Scientist: The target is a viral coil-containing protein, or possibly one domain of it. The site is a patch of strands and loops, and the binder is a nanobody, numbered sequentially rather than by an antibody scheme.

Target: MDNITATLRNWYPVQCTNKEMVIYGACYGDIHERFPDGEIIHTSGVKNRPLKEGDVIKTRNSKYLLGKKAD

Starting nanobody: QVQLVESGGGLVQAGGSLRLSCAASGSFLAILSTGWYRQAPGKQRELVAVIYANGRTKYADSVEGRSTISSDNAKNTVYLQLSSLKPEDTAVYYCNARVILSLSSERVGDYWGQGTQVTVSS

In silico complex, binder last:
């Protein structure tokens, strides 16, 4: 059903100056092999809502499974 | 593009203190982290301290307990306070910032300053 692009670990949300919210975190299991496991990335804009481990977020071109949130 | 300007380095006696500053300017959507690294002659560059956008900090073991990293988000400036300085702290200190430049790419932008010399005399 959902084709997860990758998992983000140690993630947290960041609000940009253009008022978009993105997720910053370590990327694992990228099915498109864009990033090696552990690469720190930021997403494109995501809906500004409460997020937790296990959530799936939809970005411009990808779906990310959220792993453990950064402390 | 992003520019980082370090200041606050210099010559100090052992046991003294310094505050290093890193001011970021330019075009960016967010600063994700700002870190301080140092490199002594003949050694590899090593992490000293980093502060993240969520306020978390991380310190190298060699400076934990005698350093404090902090940010002034209004000025896009990060400070590293070093105290109880030792000759072993002599190095060039570099500021590093990881930023979001554009949401058209998921790659993090990575920028370095030119470095500031810290020399601790015995």
């Amino acid at each position: 059903m959902d084709n997860i692009t990758a998992t983000l670990r140690n993630w947290y949300p960041v609000q940009c100056t253009n008022k978009e919210m993105v997720i910053y975190g370590a990327c694992y299991g990228d099915i498109h092999e864009r990033f090696p496991d552990g690469e720190i990335i930021h997403t494109s804009g995501v809906k500004n809502r409460p997020l937790k481990e296990g959530d799936v977020i939809k970005t411009r071109n990808s779906k990310y499974l959220l792993g453990k949130k950064a402390d | 593009q992003v520019q980082l300007v370090e200041s606050g380095g210099g010559l100090v006696q052992a046991g003294g203190s310094l505050r290093l500053s890193c001011a970021a300017s330019g075009s960016f959507l967010a600063i994700l982290s700002t870190g301080w690294y140092r490199q002594a002659p003949g050694k590899q560059r090593e992490l000293v301290a980093v502060i993240y956008a969520n306020g978390r900090t991380k310190y190298a073991d060699s400076v934990e307990g005698r350093s404090t990293i902090s940010s002034d988000n209004a000025k896009n400036t990060v400070y590293l306070q070093l105290s109880s300085l030792k000759p072993e702290d002599t190095a060039v200190y570099y500021c590093n910032a990881r930023v979001i430049l554009s949401l058209s790419s998921e790659r993090v932008g990575d920028y370095w300053g030119q470095g500031t010399q810290v020399t601790v005399s015995s």

Colleague: All the structures and binding changes here are computed predictions, not laboratory measurements.

Scientist: In what direction, if any, does Ile100Val in CDR3 move binding?

Colleague: Upward, by prediction. Isoleucine touches target His42, while valine also reaches Cys16 and Val22, suggesting that the smaller side chain seats better. Binder Leu103 gains a backbone hydrogen bond to target Gly45, though binder Leu29 loses one to target Thr17. This mutant becomes the parent sequence.

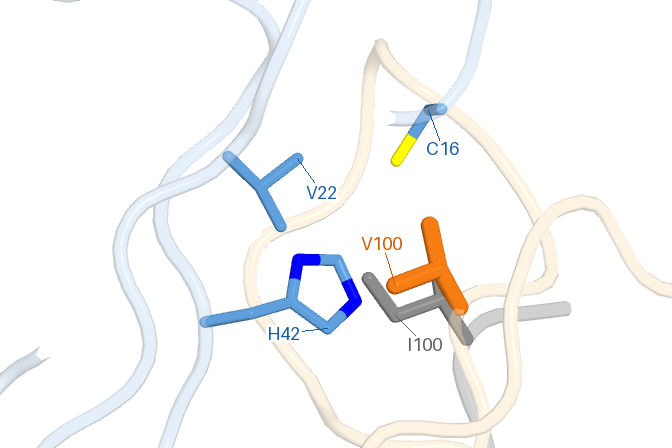
Ile100Val beside target Cys16, Val22 and His42, with the old side chain gray, the new one orange and target residues blue. The close-ups each come from a single predicted structure, whose polar contacts are dashed; the text follows the consensus of the predictions, so the two can differ.

Scientist: What do you predict for complex formation with Ala53Gly in CDR2?

Colleague: It is expected to be about unaffected. Glycine keeps the backbone hydrogen bond to target Tyr12 but loses alanine's contact with Val14, so that methyl seems to add little. The parent sequence stays.

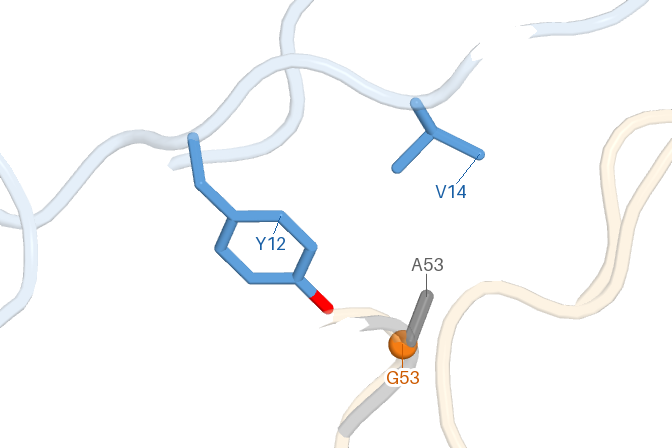
Ala53Gly with target Tyr12 and Val14.

Scientist: What happens when CDR1 carries Leu32Arg?

Colleague: Predicted binding deteriorates sharply. Leucine lies against target Val14, Tyr24 and His42, and its backbone hydrogen-bonds to Tyr12. Arginine loses that bond and the His42 contact. This largely nonpolar patch probably accommodates a long, charged side chain poorly.

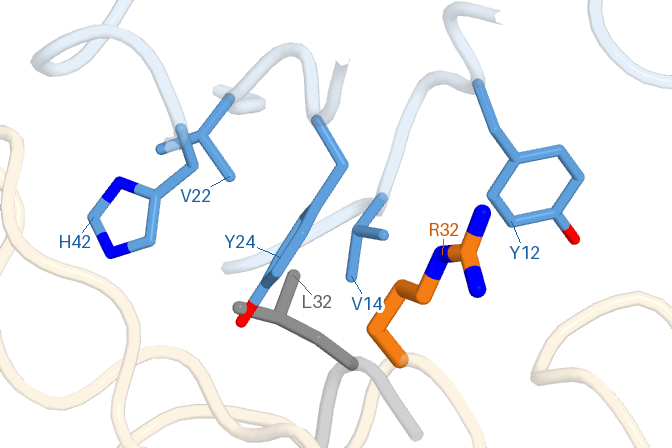
Leu32Arg among target Tyr12, Val14, Tyr24 and His42.

Scientist: Is Leu32Phe/Ser33Asp a stronger binder than the parent sequence?

Colleague: No, it is modelled as far weaker. The nanobody shifts, and neither new residue holds a steady contact, so Leu32's interactions and Ser33's light touch on target Tyr24 disappear. The effects of the two replacements cannot be separated here.

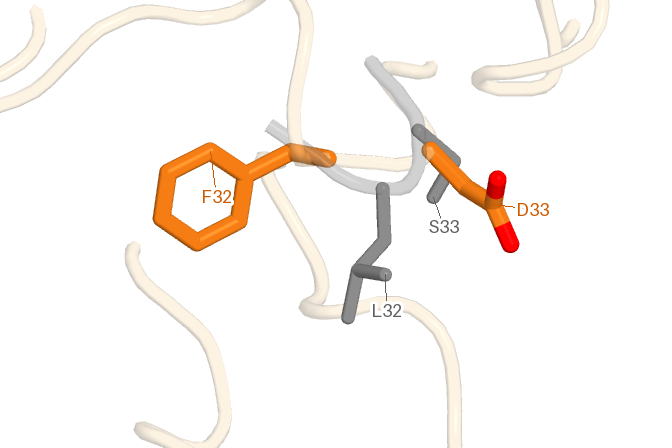
Leu32Phe/Ser33Asp, with the old binder laid onto the new pose.

Scientist: How do you evaluate the effect of Ser33Leu/Ala53Val on affinity?

Colleague: Computed affinity decreases. Leucine, like serine, only grazes target Tyr24. Valine rests against target Tyr12 but loses alanine's backbone hydrogen bond to it and the Val14 contact. Branching may fit poorly at 53, though either replacement could be responsible.

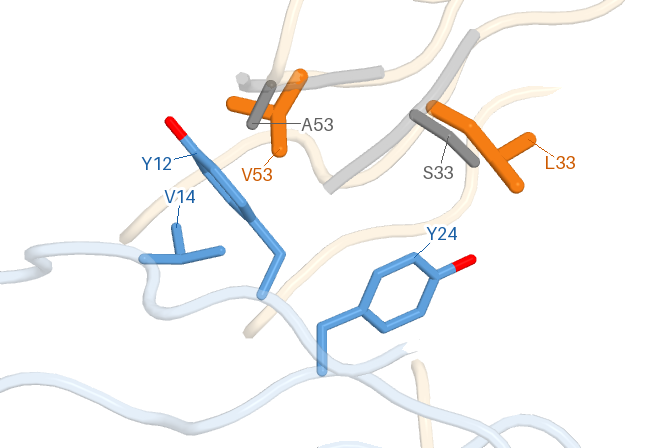
Ser33Leu/Ala53Val near target Tyr12, Val14 and Tyr24.

Scientist: Which way, if any, does Val108Pro in CDR3 move binding?

Colleague: Upward, in the prediction. Both residues sit against target Ile41 and His42, and binder Glu106 loses a hydrogen bond to target Thr59, so the contacts don't explain the gain. Proline may stiffen the loop in a useful shape. It joins Val100 in the parent sequence.

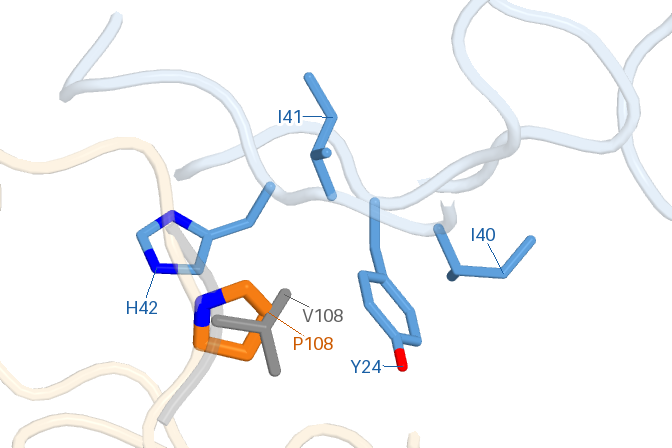
Val108Pro beside target Tyr24, Ile40, Ile41 and His42.

Scientist: What is your prediction for complex formation with Val100Gln?

Colleague: It is predicted to be strongly disfavoured. Valine nestles against target Cys16, Val22 and His42, whereas the mutant cannot be placed reliably on the target. A longer, polar side chain presumably suits that spot badly.

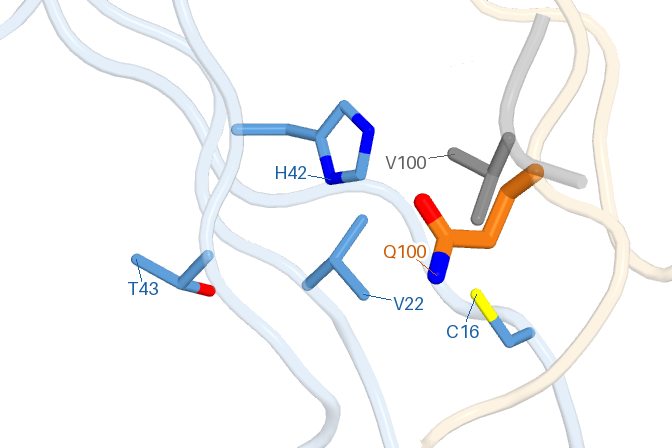
Val100Gln with target Cys16, Val22, His42 and Thr43.

Scientist: What happens to binding with Arg56Tyr/Pro108Asn?

Colleague: It is expected to deteriorate. In CDR2, arginine's faint contact with target Asp71 goes, and tyrosine finds no lasting partner. Asparagine trades proline's packing for a hydrogen bond to the backbone of target Ile40, while binder Arg98 loses its bonds to that backbone and to target Tyr24. The new bond may come at Arg98's expense, though neither replacement appears alone.

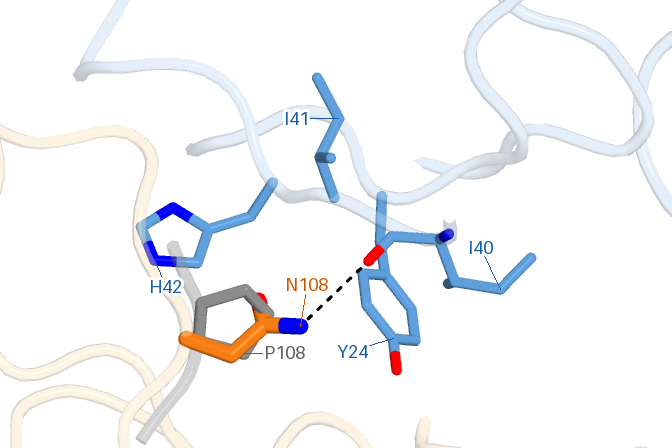
Pro108Asn near target Tyr24, Ile40, Ile41 and His42.

Scientist: Does Asn54Val/Ser105Tyr bind more strongly than the parent sequence?

Colleague: No, more weakly, by prediction. Position 54 in CDR2 still meets target Tyr12. In CDR3, Ser105's backbone hydrogen bond to target His42 is lost, and tyrosine merely brushes His42, Thr43 and Ser44. That loss is a plausible cause, though neither replacement is isolated.

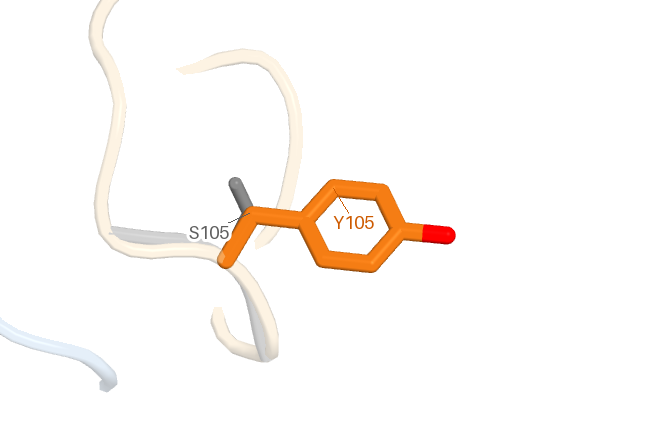
Close-up of Ser105Tyr.

Scientist: How does Ala53Val/Val100Pro affect affinity?

Colleague: Modelled affinity falls greatly. Val53 adds contact with target Tyr12, but Pro100 loses target Cys16 and Val22, keeping only His42. Binder Leu32 and Arg98 also lose their hydrogen bonds, suggesting that the pair disturbs the wider interface.

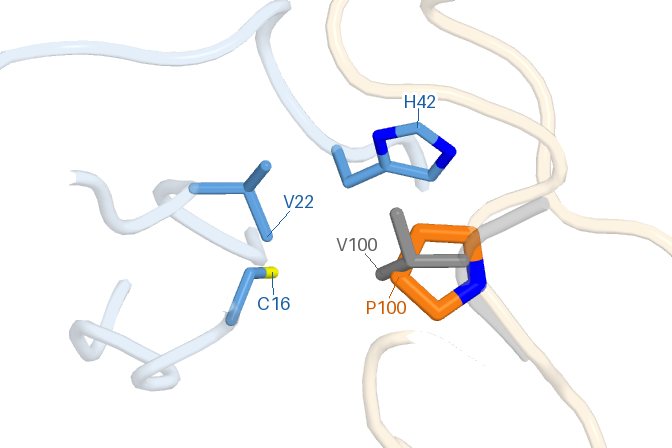
Val100Pro beside target Cys16, Val22 and His42.

Scientist: In what direction, if any, does Ser33Glu/Asn54Asp take binding?

Colleague: Upward, as computed. Where serine hardly reaches target Tyr24, glutamate lies against it and forms a hydrogen bond. Aspartate keeps asparagine's contact with target Tyr12. Glutamate's reach may explain the gain, but the credit belongs to the pair, and both enter the parent sequence.

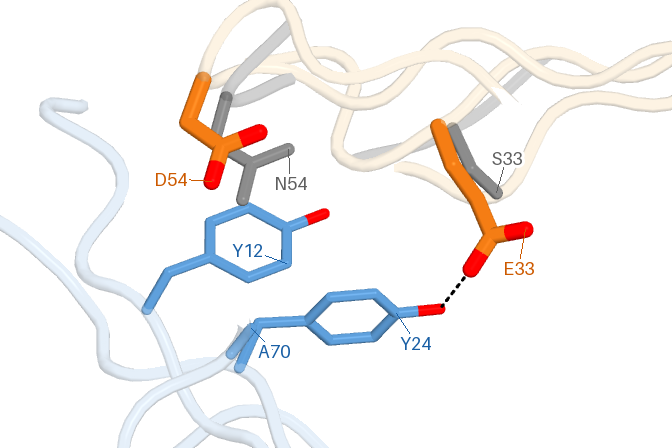
Ser33Glu/Asn54Asp with target Tyr12, Tyr24 and Ala70.

Scientist: What do you predict for complex formation with Leu32Trp?

Colleague: It is predicted to be heavily disfavoured. Tryptophan keeps the backbone hydrogen bond to target Tyr12 and the contacts with Val14 and Tyr24, but meets Ile40 instead of His42. Binder Glu33 no longer lies against target Tyr24, and binder Arg98 loses its hydrogen bonds to Tyr24 and the Ile40 backbone. The bulky ring probably crowds its neighbours out of place.

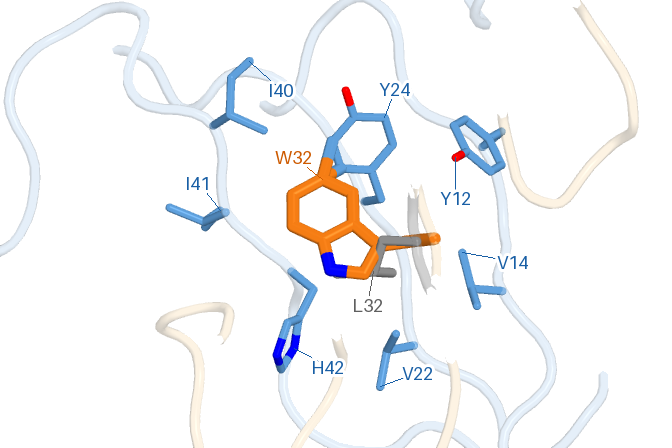
Leu32Trp among target Tyr12, Val14, Tyr24, Ile40 and His42.

Scientist: What happens to binding when CDR2 carries Tyr52Arg?

Colleague: It is expected to stay about level. Either side chain leans on target Tyr12. Binder Arg56 gains a hydrogen bond to the backbone of target Asp71, while binder Asp54 loses contact with target Tyr12, perhaps an even trade. Tyr52 stays.

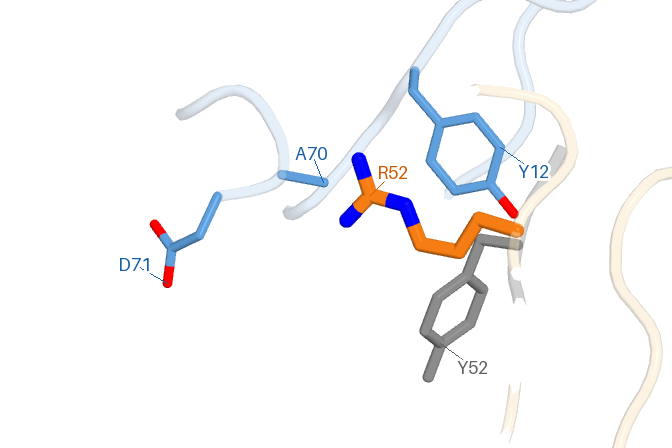
Tyr52Arg near target Tyr12, Ala70 and Asp71.

Scientist: Is the Leu29Phe mutant, in CDR1, a stronger binder than the parent sequence?

Colleague: No, the two are modelled as roughly equivalent. Leucine only skims target Cys16, whereas phenylalanine settles against both Cys16 and Thr17. Extra contact with this target loop seems to add little, and the parent sequence keeps Leu29.

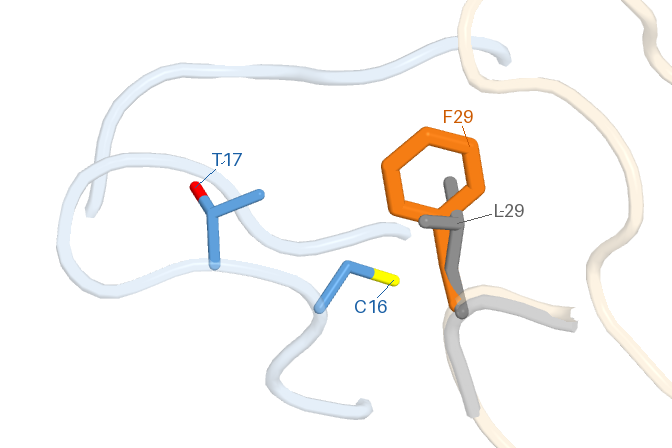
Leu29Phe beside target Cys16 and Thr17.

Scientist: How do you evaluate the effect of Leu32Phe/Val100Ile on affinity?

Colleague: Predicted affinity decreases. Phenylalanine keeps leucine's contacts and adds target Val22, while isoleucine, like valine, meets target Cys16, Val22 and His42. Binder Glu106 gains a backbone hydrogen bond to target His42 but loses touch with Phe35. The contacts don't clearly explain the drop; two enlarged side chains may be too tight a fit around target Val22.

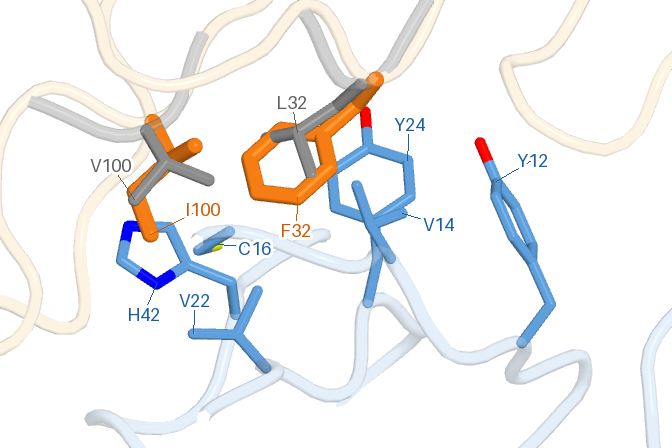
Leu32Phe/Val100Ile with target Tyr12, Val14, Cys16, Val22, Tyr24 and His42.

Scientist: In what direction, if any, does Ala30Met in CDR1 move binding?

Colleague: By prediction, it stays about where it is. Alanine lightly brushes target Val14, Gln15 and Cys16, and methionine makes fuller contact with Val14 and Cys16. The cost of holding a flexible side chain still may offset that packing. Ala30 is retained.

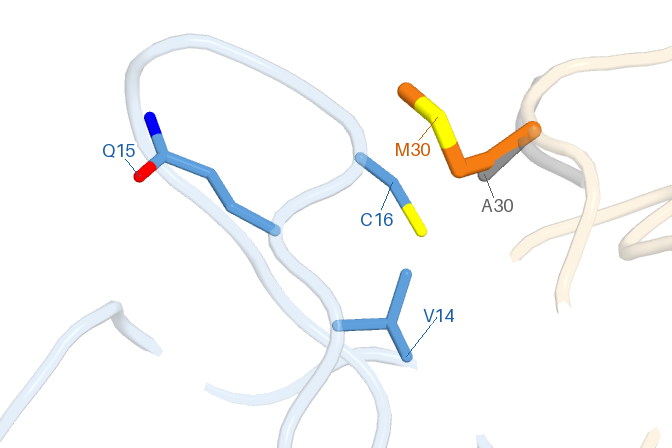
Ala30Met near target Val14, Gln15 and Cys16.

Scientist: What do you predict for complex formation with Leu29Tyr?

Colleague: Essentially no change is predicted. Like phenylalanine, tyrosine turns leucine's faint touch on target Cys16 into contact with Cys16 and Thr17. Position 29 appears to tolerate either ring without benefiting, so the parent sequence is unchanged.

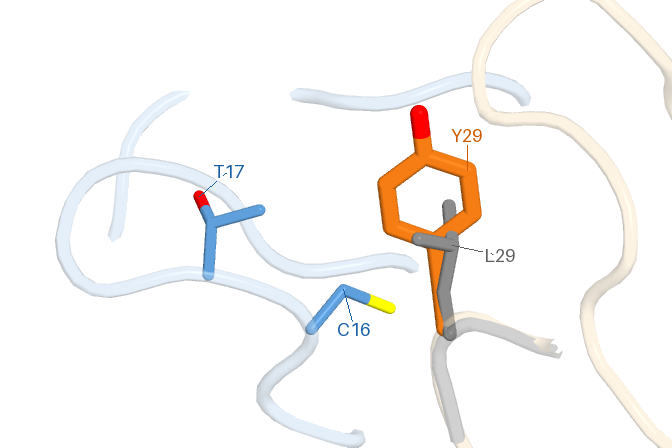
Leu29Tyr beside target Cys16 and Thr17.

Scientist: Which design comes out best overall?

Colleague: The one carrying Ser33Glu/Asn54Asp/Ile100Val/Val108Pro. It is predicted to bind far better than the starting nanobody, and its interface is modelled with confidence.

Final nanobody: QVQLVESGGGLVQAGGSLRLSCAASGSFLAILETGWYRQAPGKQRELVAVIYADGRTKYADSVEGRSTISSDNAKNTVYLQLSSLKPEDTAVYYCNARVVLSLSSERPGDYWGQGTQVTVSS

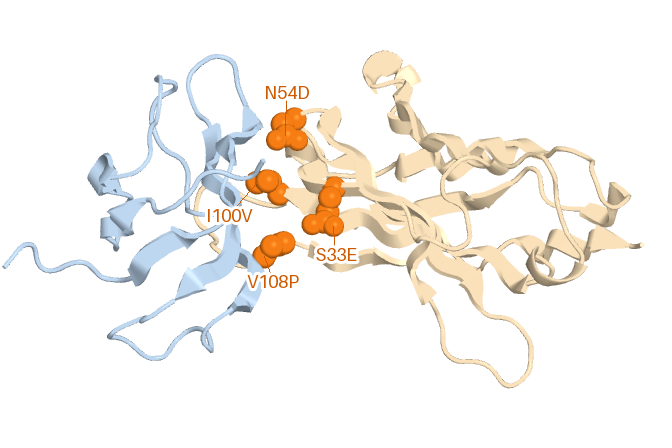
The whole final complex, with the target pale blue, the binder pale orange and the side chains that differ from the start as orange spheres.

Scientist: So what does this target want from a binder?

Colleague: The predictions favour nonpolar side chains of modest size at the core: binder Leu32 against target Val14, Tyr24 and His42, Val100 against target Cys16, Val22 and His42, and Pro108 against target Ile41 and His42.

Around them, the favoured design has polar groups long enough to reach a partner. Binder Glu33, which arrives together with Asp54, hydrogen-bonds to target Tyr24, as does binder Arg98. Binder Glu106 forms a salt bridge with target Arg34, and the backbones of binder Leu103 and Ser105 bond to target Gly45 and His42 respectively. Positions 98, 103 and 106 are never varied, so their value is inferred from contacts alone.

The predictions argue against arginine or tryptophan at binder position 32 and glutamine at 100. Phenylalanine at 32, valine at 53, proline at 100, tyrosine at 105 and asparagine at 108 are also suspect, though each appears only in paired replacements. Positions 29, 30 and 52 accept the changes tried with no predicted gain. Overall, the predictions favour a close fit at the core, with its surrounding hydrogen bonds intact, over simply adding contact.